Mutating a minibinder against an AgmX/PglI C-terminal domain-containing protein

The target is an AgmX/PglI C-terminal domain-containing protein from Nannocystis sp.

Target sequence: MTIKKPWLLSVIIAVCAGTAHAGDGTGTIDKDKIREVVRAHIVEIRECYNATLASDPEAQGRVVIDFTIGPQGTVTQAAVGSSDMGEVAAPTCMRDAIQGWVFPAPSGGSVKVSYPFLLEPG

Starting binder sequence: QKEIIEELLDNLKFNKEKGDEPKVFIIDFPLDQNSSKEEIDEKIEIYREFFKKNKKEILEKLKQ

Here is the predicted structure of the unmutated complex.
């Protein structure tokens, strides 16, 4: 089987190479700047956990929030990526808080972030 | 091992500097944007297990 139109083969190969980064998350941002914003808002995360501790004193665990920093620095999407808390109130509160944060504008497009929190009673 | 201790101490120092009773420990290790979910979960579990096993010693180091 000889192919007389080599650009059709190139299209097939290019499709395989292009799927790794198609769509969201093509921008870049300094991860230290992400950490700075999270730390500037840490009281909001503590408030979420404190509210949960009031109704569930044994609450503790891991929460990962997935969010997208849009090209202008606003959070355009936030979701609970994973949680082993055994309840949804603290992770949901954290997601909603992060939805309202503003970051430095990324270079080259939007940025997808998965940010882990360990929630431990003090 | 030393990287884990240093990161935990940095997080705890940050919580202490805010002047609030620390009720949230955040382990902030900047992850690559392309880290797989499995890589993130693995790293979190390593830090969690290390903190649980060494909590008393780590908190005592923070007081110094």
């Amino acid at each position: 089987m000889t192919i007389k139109k080599p650009w059709l083969l190139s299209v097939i190969i290019a499709v395989c190479a292009g799927t790794a980064h198609a769509g969201d998350g093509t921008g870049t941002i300094d991860k230290d700047k992400i950490r700075e914003v999270v730390r500037a808002h840490i009281v909001e995360i503590r408030e979420c956990y404190n509210a949960t501790l009031a109704s569930d004193p044994e609450a503790q665990g891991r929460v990962v929030i997935d969010f997208t920093i849009g090209p202008q620095g606003t959070v355009t999407q936030a979701a609970v990526g994973s949680s082993d808390m055994g309840e949804v109130a603290a992770p949901t509160c954290m997601r909603d808080a992060i939805q309202g944060w503003v970051f430095p504008a990324p270079s080259g497009g939007s940025v997808k972030v998965s940010y882990p929190f360990l929630l431990e009673p003090g | 091992q030393k990287e884990i201790i240093e990161e935990l101490l940095d997080n705890l120092k940050f919580n202490k500097e805010k002047g609030d009773e620390p009720k949230v420990f955040i382990i902030d290790f900047p992850l690559d944007q392309n880290s797989s979910k499995e890589e993130i979960d693995e790293k979190i579990e390593i830090y969690r297990e290390f903190f649980k096993k060494n909590k008393k010693e780590i908190l005592e180091k923070l007081k110094q």

All structures and outcomes here are computed predictions, not laboratory measurements.

Round 1 made F14G, D20I, I26N and K63E in the binder. Helical Phe14 had rested on target Arg39 and Ile42, loop residue Asp20 had paired with target Arg46, and strand residue Ile26 had packed against target Ile42 and Phe117. Lys63 had no lasting contact. The set was predicted to strongly disfavor binding and was dropped. No reliable pose emerged, but losing two hydrophobic side chains around target Ile42 was a plausible cause.

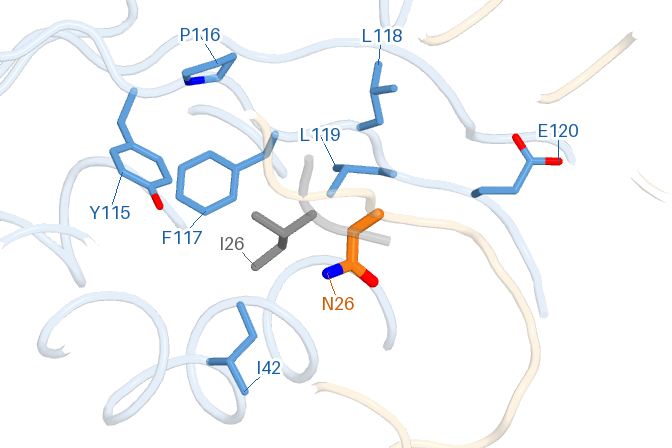
I26N near target Ile42 and Phe117, overlaid on the earlier design's pose, with the old side chain gray, the new one orange and target residues blue. Throughout, dashed lines are the polar contacts of just the one model drawn; a bond that most other predictions lack is treated as absent in the text.

Round 2 tried E21R, F25M, R48K and F51N. Binder Glu21 had no stable partner. Phe25 had paired its backbone with target Leu118 and, like Phe51, touched target Glu120. Arg48, in the second helix, had lain against target Leu118 and formed a salt bridge with Asp84. Taken together, the mutations appeared to disfavor binding in the model and were discarded. The pose was uncertain, though removing two aromatic rings may have loosened the packing.

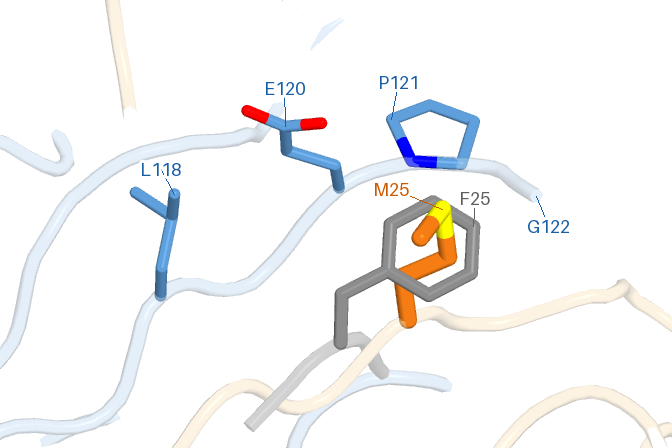
F25M beside target Leu118 and Glu120.

Round 3 combined F14L, P30T, I44R and E45D. Besides Phe14, the main contact involved was binder Ile44, which had packed on target Arg62 and Pro116. Pro30 had only grazed the target, and Glu45 had no steady contact. Predicted affinity fell sharply, and the starting design stayed. The complex could not be modelled confidently, but an arginine beside target Arg62 could have brought charge repulsion.

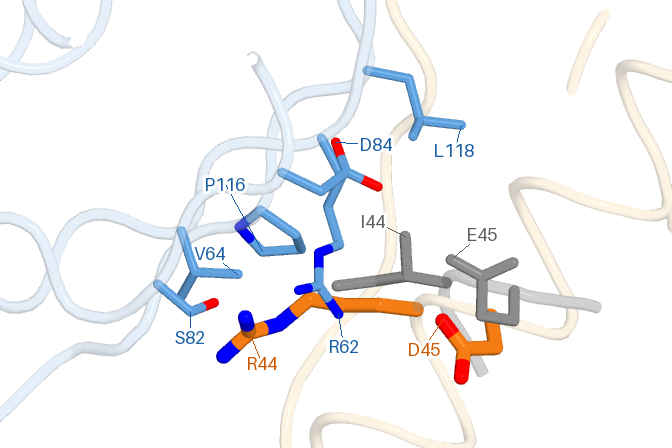
I44R and E45D near target Arg62, Asp84 and Pro116, overlaid on the earlier design's pose.

Round 4 introduced E7D, F14P, I26K and R48W, replacing the binder glutamate paired with target Arg35, both side chains on target Ile42 and the arginine paired with target Asp84. These interface mutations were predicted to weigh heavily against binding and were rejected. No dependable pose was found. Proline tends to break helices, and lysine suits a hydrophobic patch poorly, so either could have contributed.

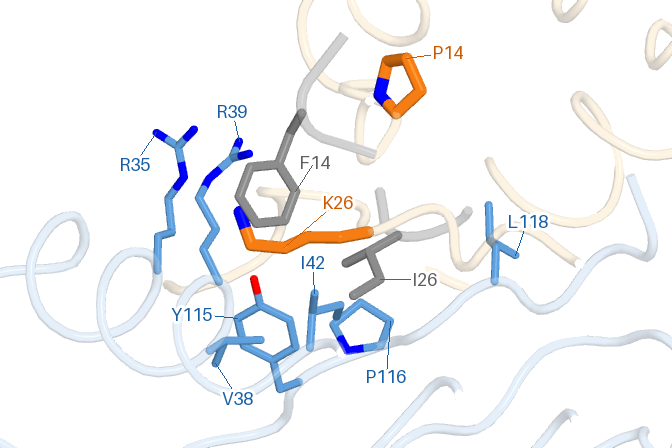
I26K and F14P near target Val38, Arg39 and Ile42.

Round 5 tested I26M, at the binder position facing target Ile42 and Phe117, with K37R, where the lysine had hydrogen-bonded to the backbone of target Gly81. As a pair, they appeared binding-neutral in the model and were not kept. Met26 packed on target Ile42, Ile45, Arg46 and Leu119, while Arg37 paired with target Asp66. New contacts seemingly just replaced old ones.

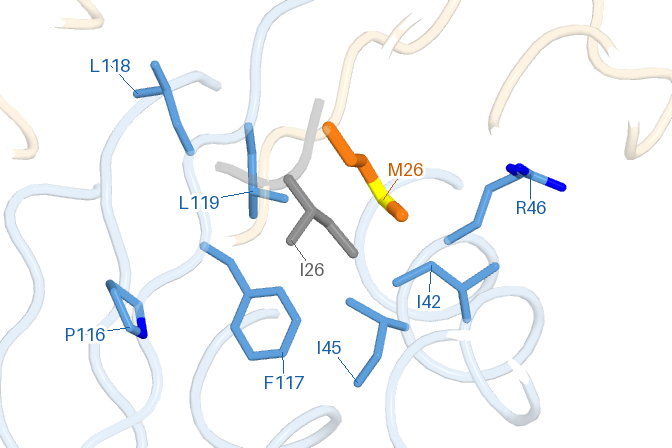
I26M among target Ile42, Ile45, Arg46 and Leu119.

Round 6 made F14Y, D20S, F25H and R48L. The original binder residues had contacted, respectively, target Arg39 and Ile42, Arg46, Leu118 and Glu120, and Asp84 and Leu118. Predicted affinity went down, leaving the starting design in place. The pose was unreliable, but giving up the salt bridges to target Arg46 and Asp84 may have mattered.

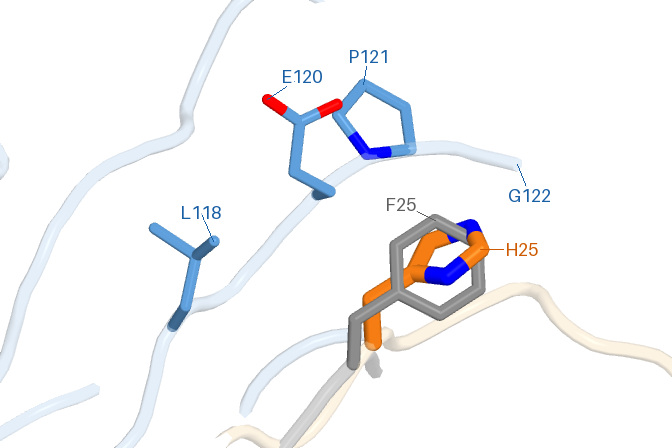
F25H beside target Leu118 and Glu120.

Round 7 changed the binder's strand and the next loop residue with K23Y, V24I, I26M and I27F. Lys23 had hardly reached the target. Val24 had touched target Arg46 and Tyr49, Ile26 target Ile42 and Phe117, and Ile27 target Leu118. The set was predicted to strongly favor binding and became the best design so far.

Binder Tyr23 and Phe27 formed backbone hydrogen bonds with target Glu120 and Pro116, extending the strand pairing on both sides of Phe25. Ile24 packed on target Ile42, Ile45, Arg46 and Leu119, much as Met26 had in round 5. Met26 now lay on target Val38, Arg39, Ile42 and Phe117, and Pro22 gained target Tyr49, Leu53 and Pro121. Longer pairing and fuller hydrophobic packing probably explained the gain, though no single mutation could be credited.

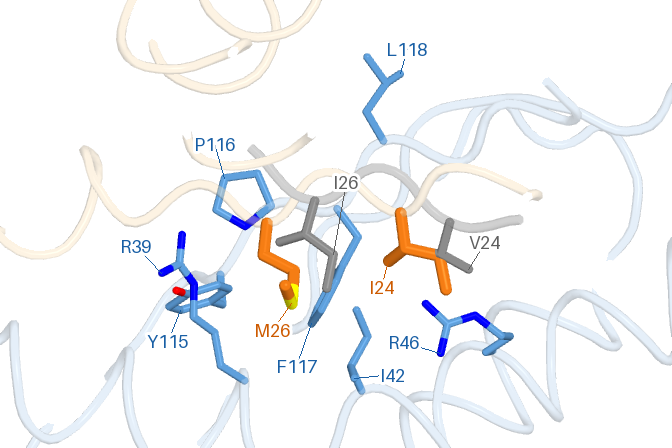
V24I and I26M near target Ile42, Arg46 and Phe117.

Round 8 applied D20N and R48Q to this new design, neutralizing the binder residues paired with target Arg46 and Asp84. Together they appeared to disfavor binding in the model and were dropped. Asn20 only brushed target Arg46, and Gln48 touched target Arg62 and Leu118 without the salt bridge. The lost charge pairs apparently outweighed a new one between binder Lys55 and target Glu120.

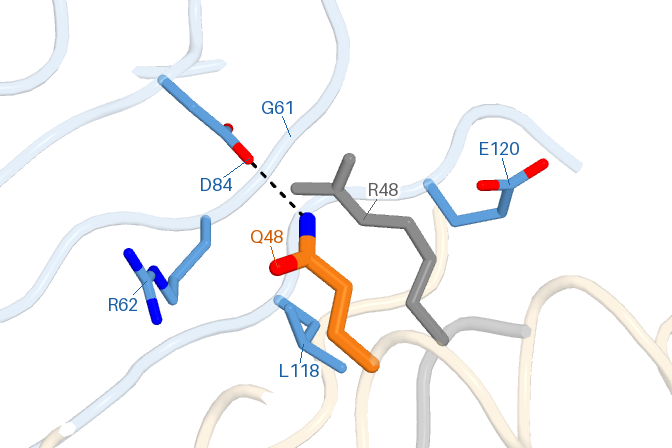
R48Q near target Arg62, Asp84 and Leu118.

Round 9 tried F27D and P30V in the binder's loop. Phe27 had packed on target Pro116 and bonded to its backbone, whereas Pro30 had no lasting contact. Predicted affinity dropped steeply, and neither was retained. No trustworthy pose resulted, but a charged aspartate was probably a poor substitute for a ring lying on proline.

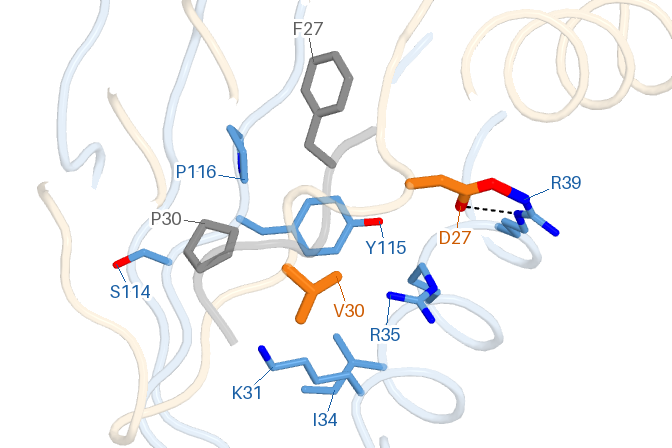
F27D and P30V near target Arg35, Tyr115 and Pro116.

Round 10 combined D20H, F25I, R48A and K55R. Binder Asp20 and Arg48 had held their salt bridges, Phe25 had covered target Leu118 and Glu120, and Lys55 had just reached target Gly122. The combination was predicted to be very unfavorable for binding and was discarded. His20 hydrogen-bonded to target Arg46, and Arg55 paired with target Glu120. However, Ile25 no longer packed on Glu120, and Ala48 lost steady contact altogether. Thinner packing and the missing salt bridges likely dominated.

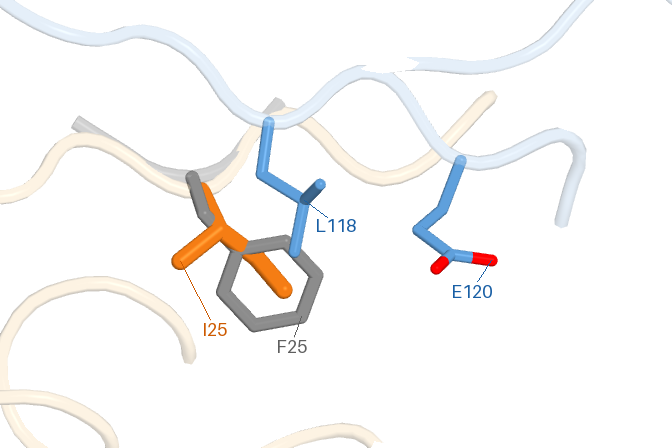
F25I beside target Leu118 and Glu120.

Round 11 made K18D and I24F. Binder Lys18 had lightly touched target Ile42 and Arg46, while Ile24 had nestled among target Ile42, Ile45, Arg46 and Leu119. As a pair, the mutations appeared to strongly disfavor binding in the model and were rejected. The pose was uncertain, but a rigid ring may have been too bulky for a site that accepted valine and isoleucine.

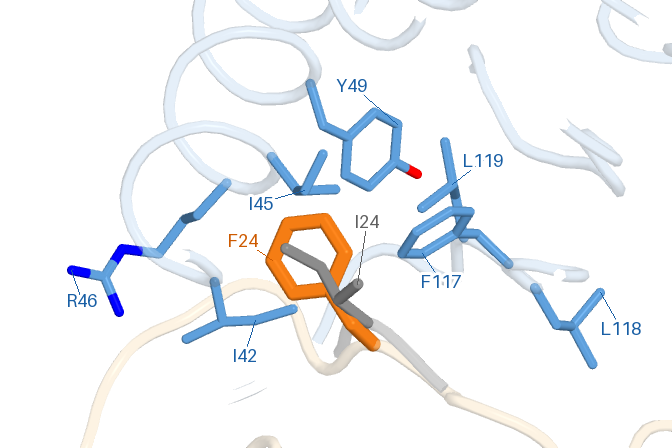
I24F among target Ile42, Ile45, Arg46 and Leu119.

Round 12 paired E21G, at a binder loop position with no stable contact, with I44V, where the isoleucine had rested on target Arg62 and Pro116. Predicted affinity went up, and both joined the best design so far. Val44 kept those contacts and added target Leu118, binder Ile40 gained target Pro116, and Gly21 grazed target Pro121 and Gly122. The smaller valine may have let the helix settle closer, or glycine may have eased the turn.

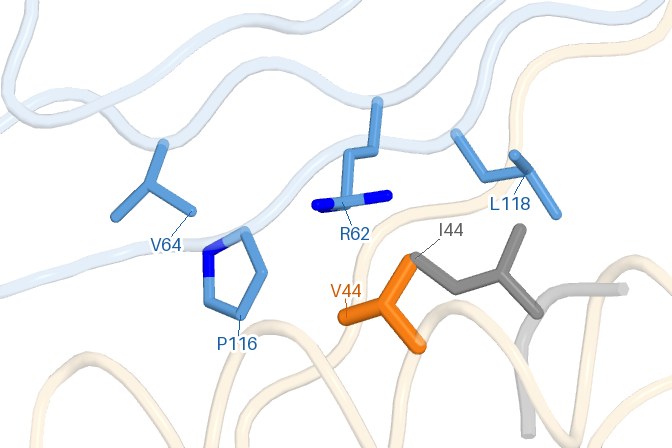
I44V beside target Arg62, Pro116 and Leu118.

Round 13 tested R48T and K55Y in the binder's second helix. Arg48 had contacted target Asp84 and Leu118, and Lys55 had skimmed target Gly122. The two were predicted to greatly disfavor binding and were dropped. The model gave no reliable pose, but threonine could supply neither arginine's reach nor its charge.

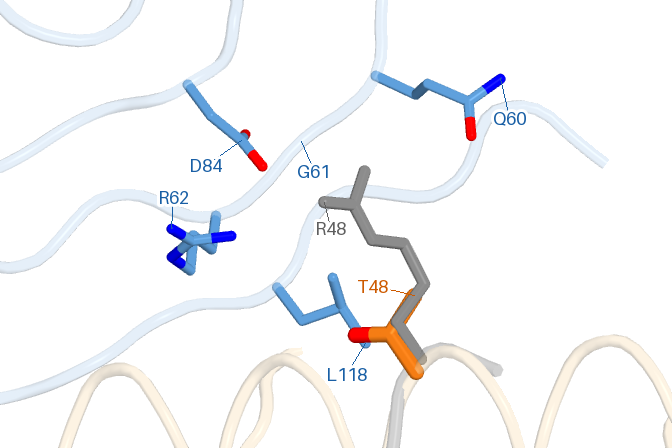
R48T near target Arg62, Asp84 and Leu118, overlaid on the earlier design's pose.

Round 14 introduced F25Y and F27Y, adding a hydroxyl to each of the binder rings lying along target Pro116 and Leu118. Together they appeared to strongly disfavor binding in the model, and both phenylalanines stayed. With the pose in doubt, contacts offered no explanation, although burying a hydroxyl without a partner can be costly.

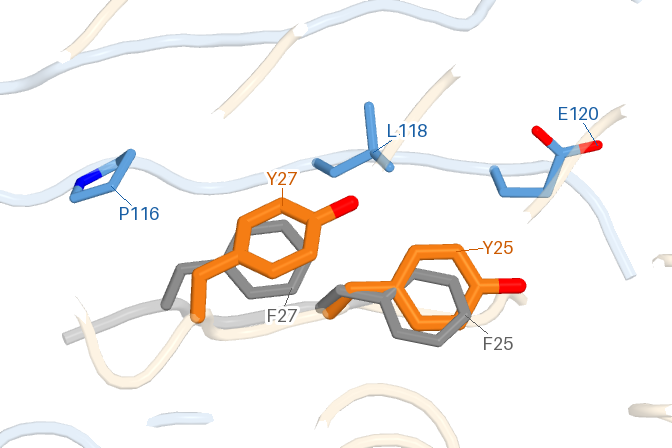
F25Y and F27Y near target Pro116, Leu118 and Glu120.

Round 15 made P22F, N34I, S36F and D41E. Binder Pro22 had packed on target Tyr49, Leu53 and Pro121, and Asp41 had bonded to target Arg62 and Ser82. Asn34 and Ser36 had no steady contacts. Predicted affinity fell a long way, and the set was discarded. Phe22 touched more of the target than proline had, but Glu41 lost the salt bridge to target Arg62, and Ile34 and Phe36 found little or nothing to pack against. That lost bridge, or the loss of proline's rigidity, may have been responsible.

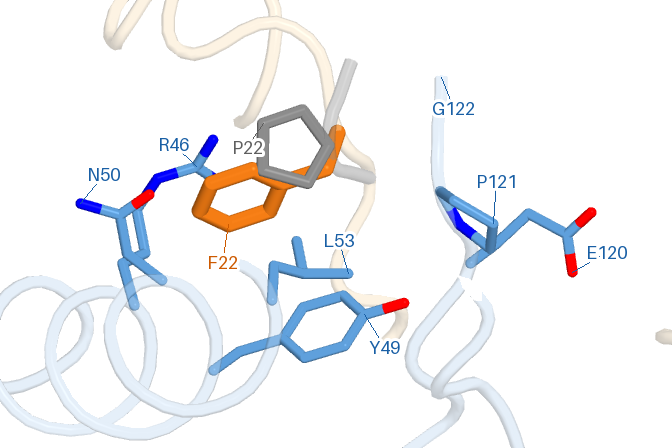
P22F near target Tyr49, Leu53 and Pro121.

Round 16 tried P30D and K55R. Binder Pro30 had by now come to rest on target Pro116, while Lys55 still only skimmed target Gly122. The pair was predicted to favor binding and entered the best design so far. Arg55 formed a salt bridge with target Glu120 and a hydrogen bond to the Gly122 backbone, whereas Asp30 scarcely touched the target. Binder Asn15 and Lys18 also gained hydrogen bonds to target Arg46. Arg55 plausibly helped, with its benefit masked by the accompanying mutations in round 10, but it was never tested alone.

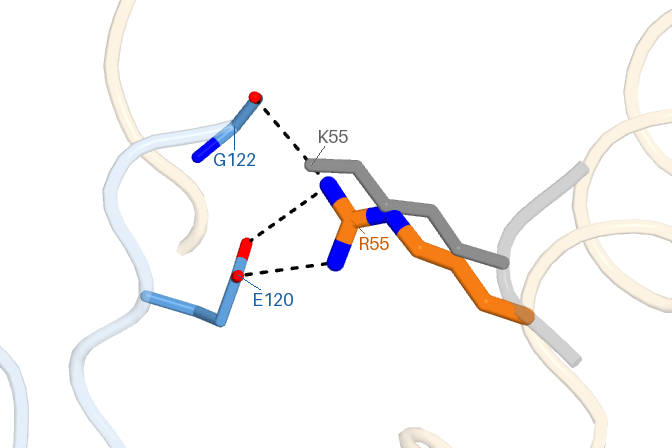
K55R beside target Glu120 and Gly122.

Round 17 combined P22M and K37R. Binder Pro22 had packed on target Tyr49, Asn50, Leu53 and Pro121 and bonded through its backbone to Arg46, while Lys37 had bonded to target Gly81. Together the mutations appeared to strongly disfavor binding in the model and were rejected. Arg37 added a salt bridge to target Asp66, but Met22 lost target Leu53 and Pro121, and backbone bonds from binder residues 15, 18 and 22 to target Arg46 disappeared. Since K37R had been part of a neutral pair earlier, removing the proline was the likelier cause.

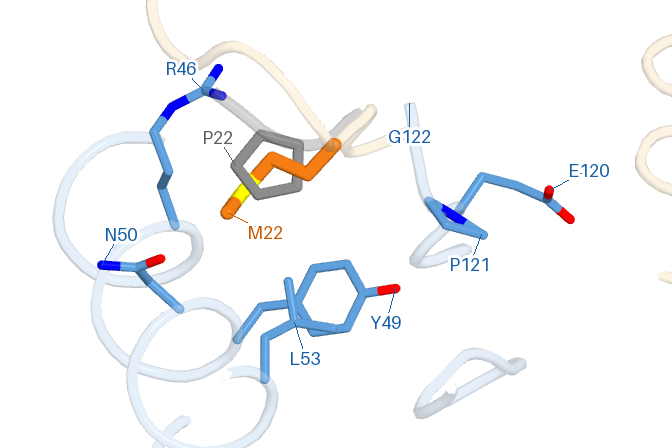
P22M near target Arg46, Tyr49 and Leu53.

The best design overall came from round 16 and carried E21G, K23Y, V24I, I26M, I27F, P30D, I44V and K55R. It was predicted to bind far better than the start, with a confidently modelled interface.

Final binder sequence: QKEIIEELLDNLKFNKEKGDGPYIFMFDFDLDQNSSKEEIDEKVEIYREFFKKNRKEILEKLKQ

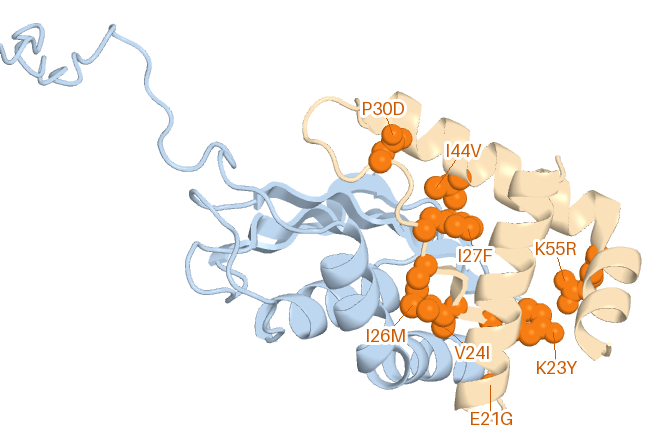
The final complex, with the target pale blue, the binder pale orange and side chains that differ from the start as orange spheres.

For this target, the predictions favor a binder whose residues 23 to 27 pair backbone to backbone with target Pro116, Leu118 and Glu120. They favor aliphatic side chains at binder positions 24 and 26, joined by Phe14, to cover the hydrophobic surface around target Ile42. Alongside these, they favor tyrosine at 23, phenylalanine at 25 and 27, proline at 22 against target Tyr49 and Leu53, and a small hydrophobic residue at 44 against target Pro116.

Around this core, they favor complementary charges: binder Glu7, Asp10 and Asp28 facing target Arg35, Asp41 facing target Arg62, Arg48 facing target Asp84, and Arg55 facing target Glu120. Every variant that replaced binder Phe14, Asp20, Pro22, Phe25 or Arg48 was predicted to bind worse, though each also carried other mutations. With the same caution, the predictions argue against charged or strongly polar side chains at binder positions 26, 27 and 44, a bulky ring at 24, and added hydroxyls on the rings at 25 and 27.